# Mutating an antibody Fv against a phosphopantetheine-binding protein

A surface that mixes exposed hydrocarbon with charged groups makes two demands: a binder must cover the nonpolar patches, yet leave the charges with partners or access to water. This largely helical site on a phosphopantetheine-binding protein from Nocardiopsaceae posed that problem, with leucine, methionine and phenylalanine lying among acidic residues and arginines. All structures and binding outcomes described here came from a model, not from measurement.

Target sequence: MTPPPDGREAALDQLTTGIIAALAAMVRREPESMSTQTRLFEDLGFDSTTALELLMRLEDDFGFHAHPETLAQHHFETIGSLTDYVLEQAGV

Starting Fv: VH: EVQLVQSGAEVKKPGESLKISCKGSGYTSTYYYIGWVRQMPGKGLEWMGFIIPKNSFINYAPSFQGQVTISADKSISTAYLQWSSLKASDTAMYYCARNDLSDVDELNWSWGQGTLVTVSS VL: DIQMTQSPSSLSASVGDRVTITCRASQSIYKSLAWYQQKPGKAPKLLIYAASNLQSGVPSRFSGSGSGTDFTLTISSLQPEDFATYYCQQYGWLPLTFGQGTKVEIK

Modelled complex:
């Protein structure tokens, strides 16, 4: 359907929207108050338990399996960095 | 009400295997983890690792990686801590603890009563 | 790994004293810090989570403060039942880690 050169960008946008929706439900904030620049720990009060829960929700919603050995704190620095990580895990 | 009941005290000899258990009840969430904490006689608390039973995600603290096996059987709400060959230095109290992977602003650890493991000749 | 350093390792105090225990993280954990009390032969008891939130059923003489890397547990007026060992624990990132503990003894 969409030309191949921009397929990642469309997937990135779709995933970003999905991540913001999941976060809105978890932190009970309006989706419109968040962006790819929103910091999960500093702005949304995340810790290791909420990061793991978010990851599990995203696995359920987007049908991927995260590899625990690749998971690092910087993946959860912002919504943007998390989106990149999830897209990588959903690759191949 | 969340309750964690651990298996009873063990007296073992070096080289023997051991599997201790932590059976939970009183919760319906599938988003939780069960952790294990070691306390050697007269020493502080040491986090060993945890398992998320829903997807078998396991994390070990570096000093315990390869030294023990953490596992779970979610059909009976039970987590396990296992040694293939015990050493005298494994003598300690072992606690299990449960926390929900839950909303921001909450931490709700429930602790088991502890299992004393004594390894001596 | 995030290392947690508690100070002091032990202290002696009298009933009625104000007791302060500190905990330092090797990197920012924002507010993801818990304080536990442990008495001999018992499982740890959660006192404070998210650096300053008092757990239900815990007396108001206990309080916590701090964010980032430096955290404090305060007992405003020490009671006989408060002689115990206190641990901080970070849950900001994996692996979870405890401080080495602070033993509060009767003077």

Numbering is sequential along each chain. Binder residues carry the prefix VH or VL, and unprefixed residues belong to the target. Each step was compared with the parent sequence, meaning the best design up to that point.

## Step 1: VH Lys54Arg and VL Tyr30Phe

Together, VH Lys54Arg and VL Tyr30Phe were predicted to diminish binding. In CDR-H2, arginine kept lysine's contact with Met56 and salt bridge to Asp60, while in CDR-L1, phenylalanine lay against Phe41 and Glu42 as tyrosine had. However, VL Trp93 lost contact with Ala51 and Ala72. That looser fit may have mattered, but neither mutation could be blamed individually, and both were discarded.

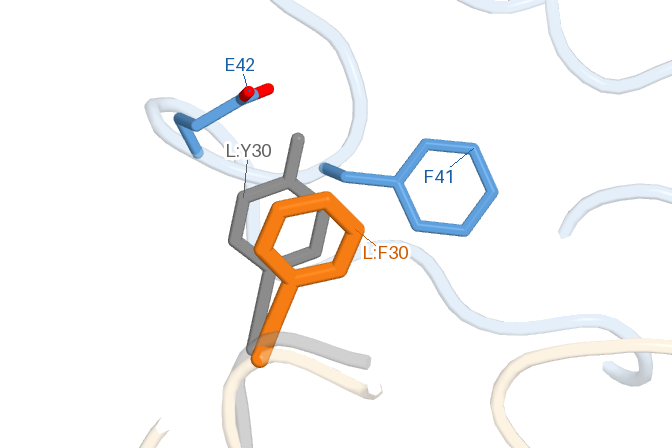
VL Tyr30Phe is shown beside Phe41 and Glu42, with the old side chain gray, the new one orange and target residues blue. Dashes in these pictures mark polar contacts in a single prediction; the text counts only contacts that most of the models share.

## Step 2: VL Tyr91Phe

Predicted affinity was essentially unchanged by VL Tyr91Phe. Either ring at this CDR-L3 position rested on Asp47, and the hydrogen bonds to Ser48 persisted, suggesting that the hydroxyl was dispensable. Elsewhere, VL Ser32 gained a hydrogen bond to the Phe46 backbone and VL Trp93 lost contact with Ala51. Tyrosine was retained.

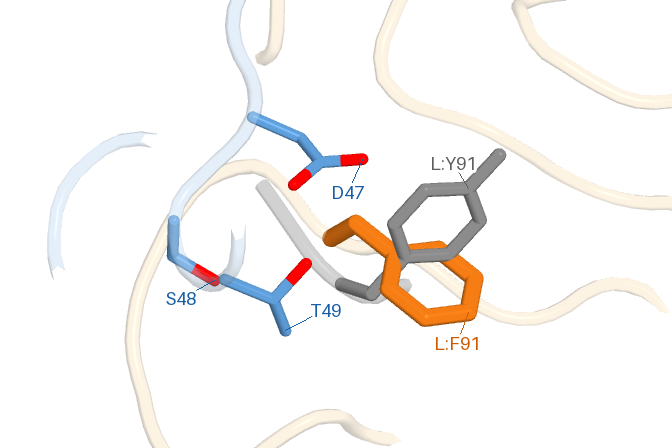
VL Tyr91Phe is shown with Asp47, Ser48 and Thr49.

## Step 3: VH Tyr31Asn

The VH Tyr31Asn variant was predicted to bind about as tightly as the parent sequence. In CDR-H1, tyrosine had covered Met56 and hydrogen-bonded to Asp60. The smaller asparagine bonded to Glu53 instead, and VH Tyr33 gained contact with Leu52. Gains and losses apparently balanced, and the mutation was not kept.

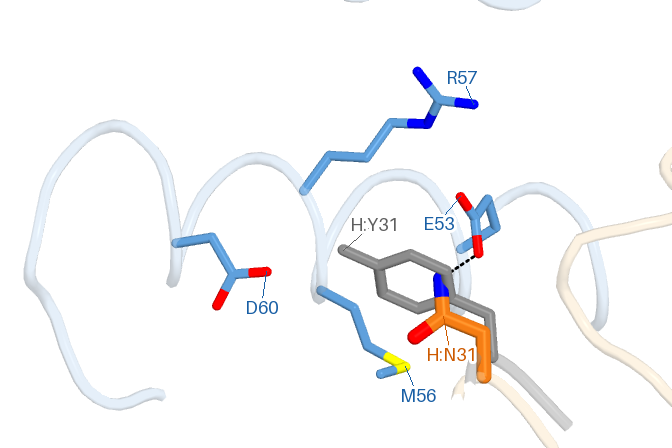
VH Tyr31Asn appears with Glu53, Met56, Arg57 and Asp60.

## Step 4: VH Val104Asn

VH Val104Asn was predicted to boost binding. The CDR-H3 valine had touched Gly45, Phe46 and Thr50, whereas asparagine found no lasting partner, and VL Tyr30 also lost contact with Phe41 and Glu42. An amide tolerates water better than valine does, but the contacts did not explain the gain. This variant became the parent sequence.

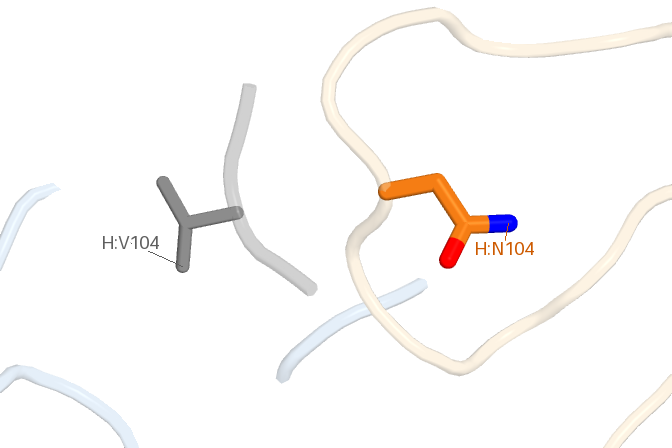
VH Val104Asn is shown with the old binder overlaid on the new pose and no target residue near enough to draw.

## Step 5: VH Tyr31Arg and VH Leu101Ile

Predicted affinity decreased with VH Tyr31Arg and VH Leu101Ile. Arginine kept the Met56 contact and traded a hydrogen bond to Asp60 for a salt bridge to Glu53, but brought its positive charge close to Arg57. In CDR-H3, isoleucine retained leucine's contacts with Leu52 and Glu53 but lost Thr49. Charge repulsion or isoleucine's branching nearer the backbone could have been responsible. Both mutations were dropped.

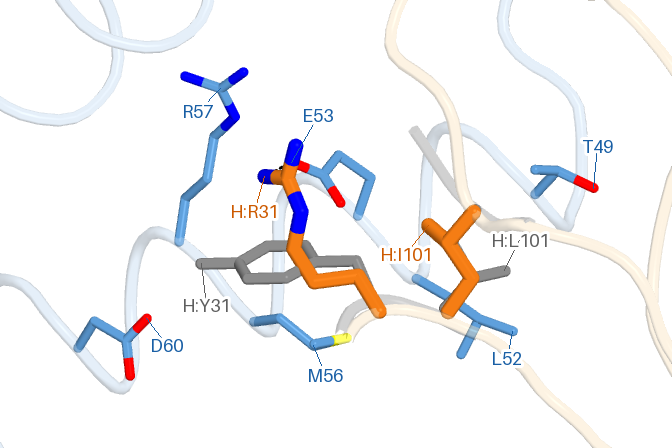
VH Tyr31Arg and VH Leu101Ile appear with Thr49, Leu52, Glu53, Met56, Arg57 and Asp60.

## Step 6: VH Ser102Asn and VL Trp93His

With VH Ser102Asn and VL Trp93His, the Fv was predicted to bind far more weakly. The CDR-H3 serine had only grazed Glu53 and Arg57, but the CDR-L3 tryptophan had nestled among Phe41, Ser48, Ala51, Ala72, Gln73 and Phe76. The variant could not be placed reliably on the target, so its contacts were unknown. Histidine, smaller and more polar, plausibly failed to cover this largely nonpolar patch, although the asparagine may also have contributed. Neither was kept.

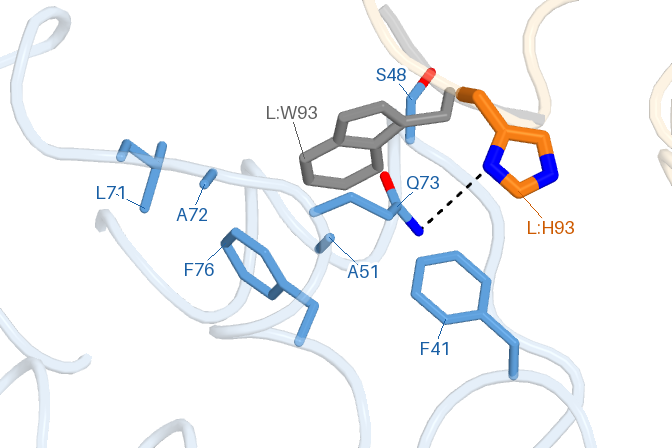
VL Trp93His is shown with Phe41, Ser48, Ala51, Leu71, Ala72, Gln73 and Phe76.

## Step 7: VL Leu94Phe

VL Leu94Phe increased predicted affinity. In CDR-L3, leucine had contacted only Ser48, while the larger ring also reached Leu52, probably shielding more hydrocarbon from water. Around it, VL Trp93 exchanged Ser48 for Leu71 and VH Phe57 lost Leu52. Glu53 gained contact with VH Tyr31 and a hydrogen bond from VH Asn104. The mutation joined VH Val104Asn in the parent sequence.

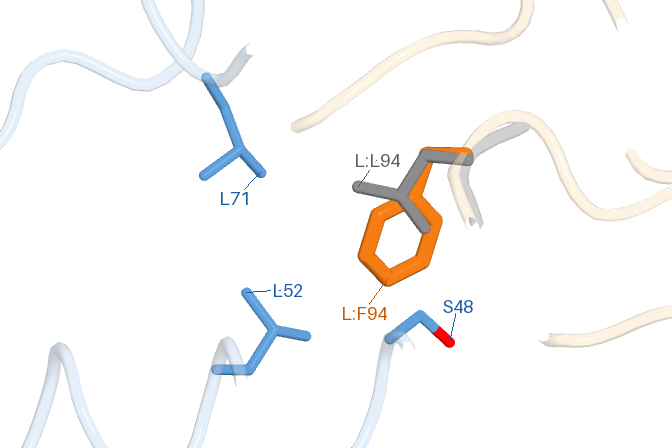
VL Leu94Phe appears with Ser48, Leu52 and Leu71.

## Step 8: VL Tyr30Lys

Little change in binding was predicted for VL Tyr30Lys. Tyrosine had no persistent contact in this parent sequence, and lysine merely brushed Phe41 and Glu42, forming no salt bridge. VL Trp93 regained Ser48, while VH Asn104 lost its bond to Glu53. A nearby opposite charge was apparently not enough to help, and tyrosine stayed.

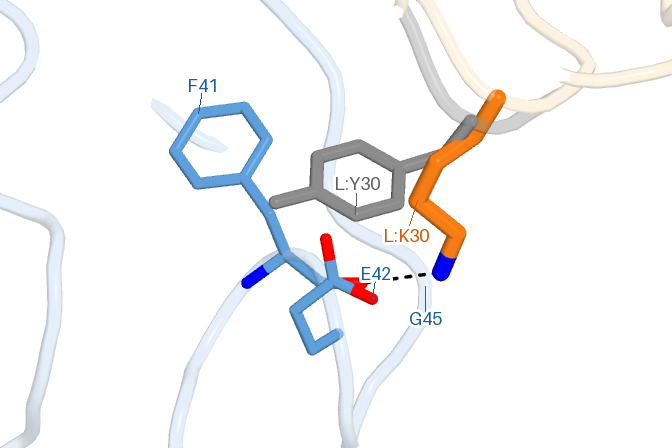
VL Tyr30Lys is shown with Phe41, Glu42 and Gly45.

## Step 9: VH Asp105Glu

VH Asp105Glu left predicted affinity about level. The CDR-H3 aspartate had formed a salt bridge with Arg28, whereas the longer glutamate held no stable contact. The bridge was perhaps worth little, as is common when water competes for both charges. The parent sequence stood.

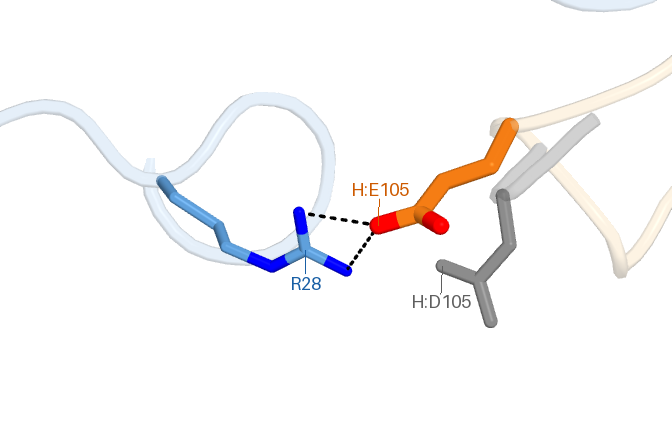
VH Asp105Glu appears with Arg28.

## Step 10: VL Tyr30Asp

VL Tyr30Asp was predicted neither to boost nor to diminish binding appreciably. Neither residue engaged the target consistently. Aromatic, basic and acidic side chains had now fared alike here, suggesting a permissive position at the rim of the interface. The mutation was not adopted.

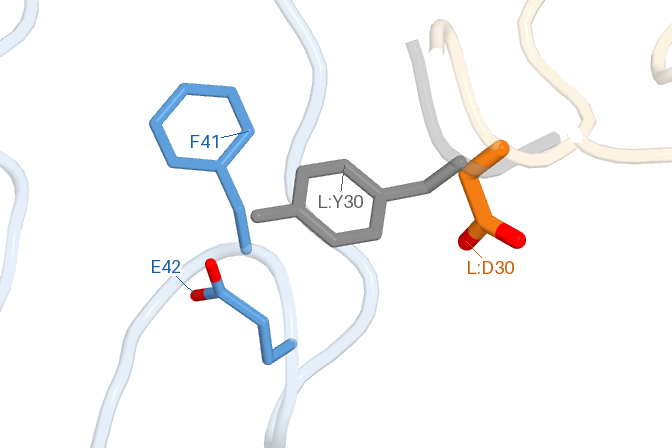
VL Tyr30Asp is shown with Phe41 and Glu42.

## Step 11: VL Ser32Phe

The VL Ser32Phe variant was predicted to bind more weakly. In CDR-L1, serine had skimmed Phe46 and Asp47, while phenylalanine pressed against both and against Gly45. Added contact need not be favorable: the ring may have crowded this target loop or screened the Asp47 carboxylate from water. Serine was retained.

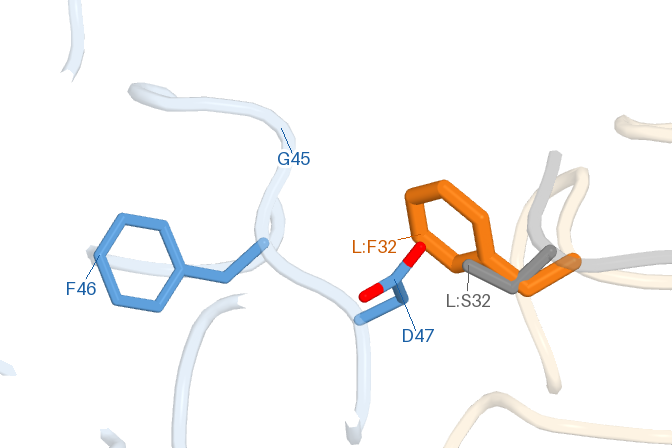
VL Ser32Phe appears with Gly45, Phe46 and Asp47.

## Step 12: VH Asn104Val and VL Gly92Leu

An Fv combining the reversion VH Asn104Val with VL Gly92Leu was predicted to bind more tightly. In CDR-L3, leucine preserved glycine's backbone hydrogen bond with Ser48 and added a side chain against Phe41, while VL Trp93 regained Ser48. The restored valine had no regular partner, giving up asparagine's contact with Thr50 and bond to Glu53, and VH Tyr31 also lost Glu53. Covering Phe41 was a plausible source of the gain, but the two effects were not separated. Both mutations entered the parent sequence.

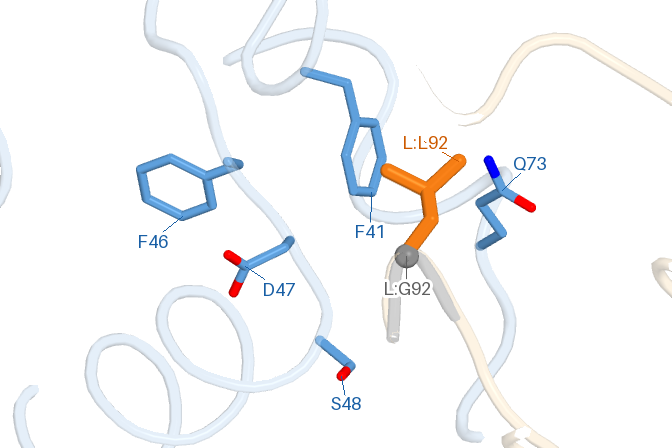
VL Gly92Leu is shown with Phe41, Phe46, Asp47, Ser48 and Gln73.

## Step 13: VH Lys54Arg

On its own, VH Lys54Arg made little difference to predicted affinity. Both long, positive side chains lay along Met56 and paired with Asp60. This hinted that arginine alone had not caused the loss in step 1, although the parent sequence had since changed. Lysine stayed.

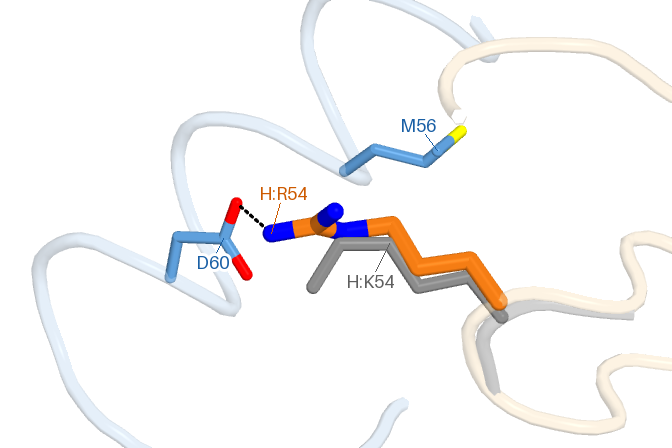
VH Lys54Arg appears with Met56 and Asp60.

## Step 14: VH Trp109Ile

Predicted binding held roughly steady with VH Trp109Ile. Neither side chain at this CDR-H3 position maintained contact with the target, which probably explained the indifference, although VH Tyr31 regained Glu53. The mutation was set aside.

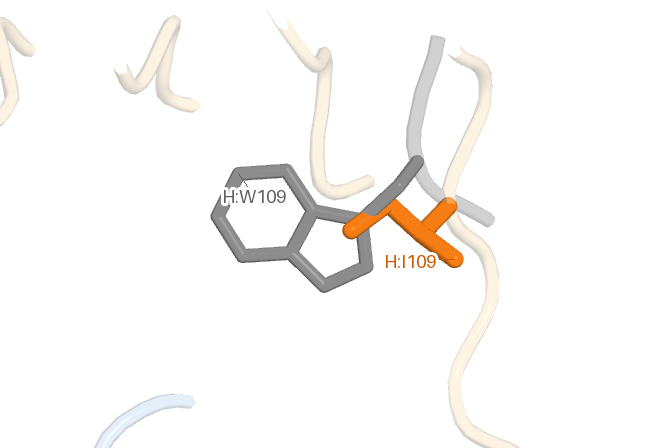
VH Trp109Ile is shown with no target residue close enough to draw.

## Step 15: VH Tyr31Arg and VL Asn53Ser

The pair VH Tyr31Arg and VL Asn53Ser was predicted to leave binding much the same. Arginine kept the Met56 contact and again approached Arg57, but now formed salt bridges with both Glu53 and Asp60, possibly offsetting the repulsion. The CDR-L2 position had no settled contact before or after. Arginine at VH 31 was thus tolerated in this combination, though neither mutation was carried forward.

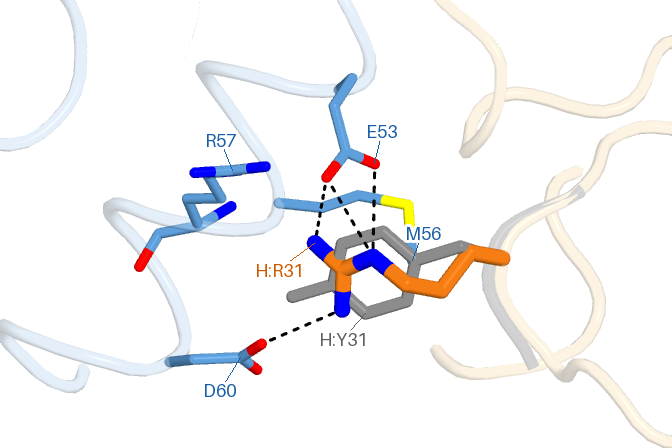
VH Tyr31Arg appears with Glu53, Met56, Arg57 and Asp60.

## Step 16: VH Asn99Thr

VH Asn99Thr scarcely altered predicted affinity. The CDR-H3 asparagine had hydrogen-bonded to Thr49, which the shorter threonine hardly reached, and the salt bridge from VH Asp105 to Arg28 also disappeared. New contacts may have compensated, as VH Leu101 met Glu53 and VH Val104 met Val27 and Gly45. Asparagine was kept.

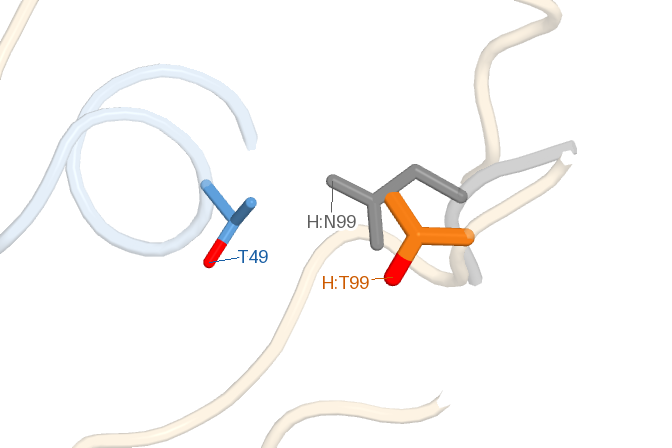
VH Asn99Thr is shown with Thr49.

## Step 17: VH Ile52Tyr and VL Tyr91Phe

With VH Ile52Tyr and VL Tyr91Phe, predicted affinity remained similar. In CDR-H2, isoleucine had spanned Leu52 and Met56, whereas tyrosine touched only Met56. VH Tyr31 and VH Lys54 lost Met56, and the former also lost its bond to Asp60. Perhaps in compensation, VH Phe57 reached Met56 and VH Leu101 reached Glu53. VL Phe91 again preserved tyrosine's contacts. Neither mutation was adopted.

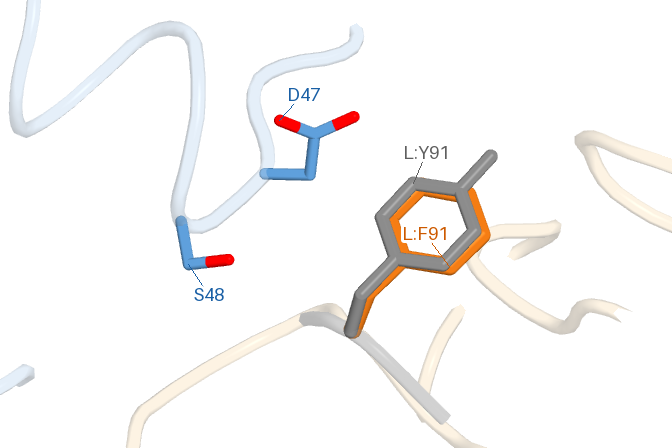
VL Tyr91Phe appears with Asp47 and Ser48.

## The resulting design: VL Gly92Leu and VL Leu94Phe

The best design arose in step 12. It had a confidently modelled interface and was predicted to bind far more tightly than the starting Fv. Because VH 104 had returned to valine, it differed from the start only by VL Gly92Leu and VL Leu94Phe.

Final Fv: VH: EVQLVQSGAEVKKPGESLKISCKGSGYTSTYYYIGWVRQMPGKGLEWMGFIIPKNSFINYAPSFQGQVTISADKSISTAYLQWSSLKASDTAMYYCARNDLSDVDELNWSWGQGTLVTVSS VL: DIQMTQSPSSLSASVGDRVTITCRASQSIYKSLAWYQQKPGKAPKLLIYAASNLQSGVPSRFSGSGSGTDFTLTISSLQPEDFATYYCQQYLWFPLTFGQGTKVEIK

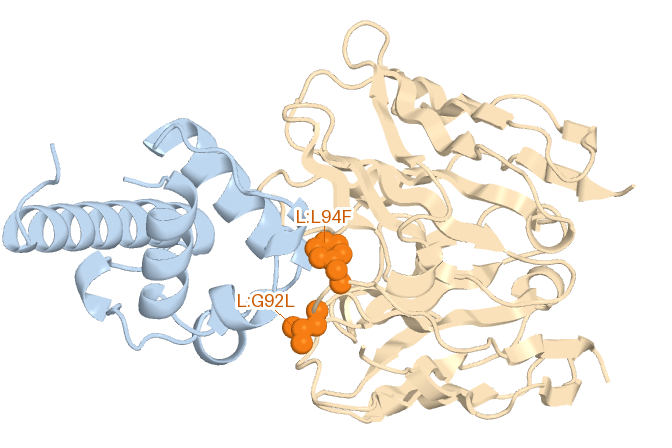
The whole final complex is shown with the target pale blue, the binder pale orange and side chains that differ from the start as orange spheres.

## What this target wants from a binder

The predictions favored large hydrophobic side chains along CDR-L3: leucine at VL 92 against Phe41, tryptophan at VL 93 in the patch including Phe41, Ala51 and Phe76, and phenylalanine at VL 94 against Leu52 and Leu71. Backbone hydrogen bonds tied this loop to Ser48, and either tyrosine or phenylalanine served at VL 91.

In the favored design, nonpolar and aromatic residues at VH 33, 50, 52 and 101 surrounded Leu52. VH Tyr31 and a long positive residue at VH 54 covered Met56 while partnering Asp60, although VH 31 accepted alternatives. The changes tried singly at VL 30 and VH 99, 105 and 109 offered no clear predicted benefit.

The predictions argued against a bulky ring at VL 32 and, most strongly, against VL Trp93His combined with VH Ser102Asn. They also disfavored VH Tyr31Arg with VH Leu101Ile, and VH Lys54Arg with VL Tyr30Phe. Overall, they favored extending nonpolar coverage on both sides of VL Trp93 while preserving the backbone hydrogen bonds to Ser48.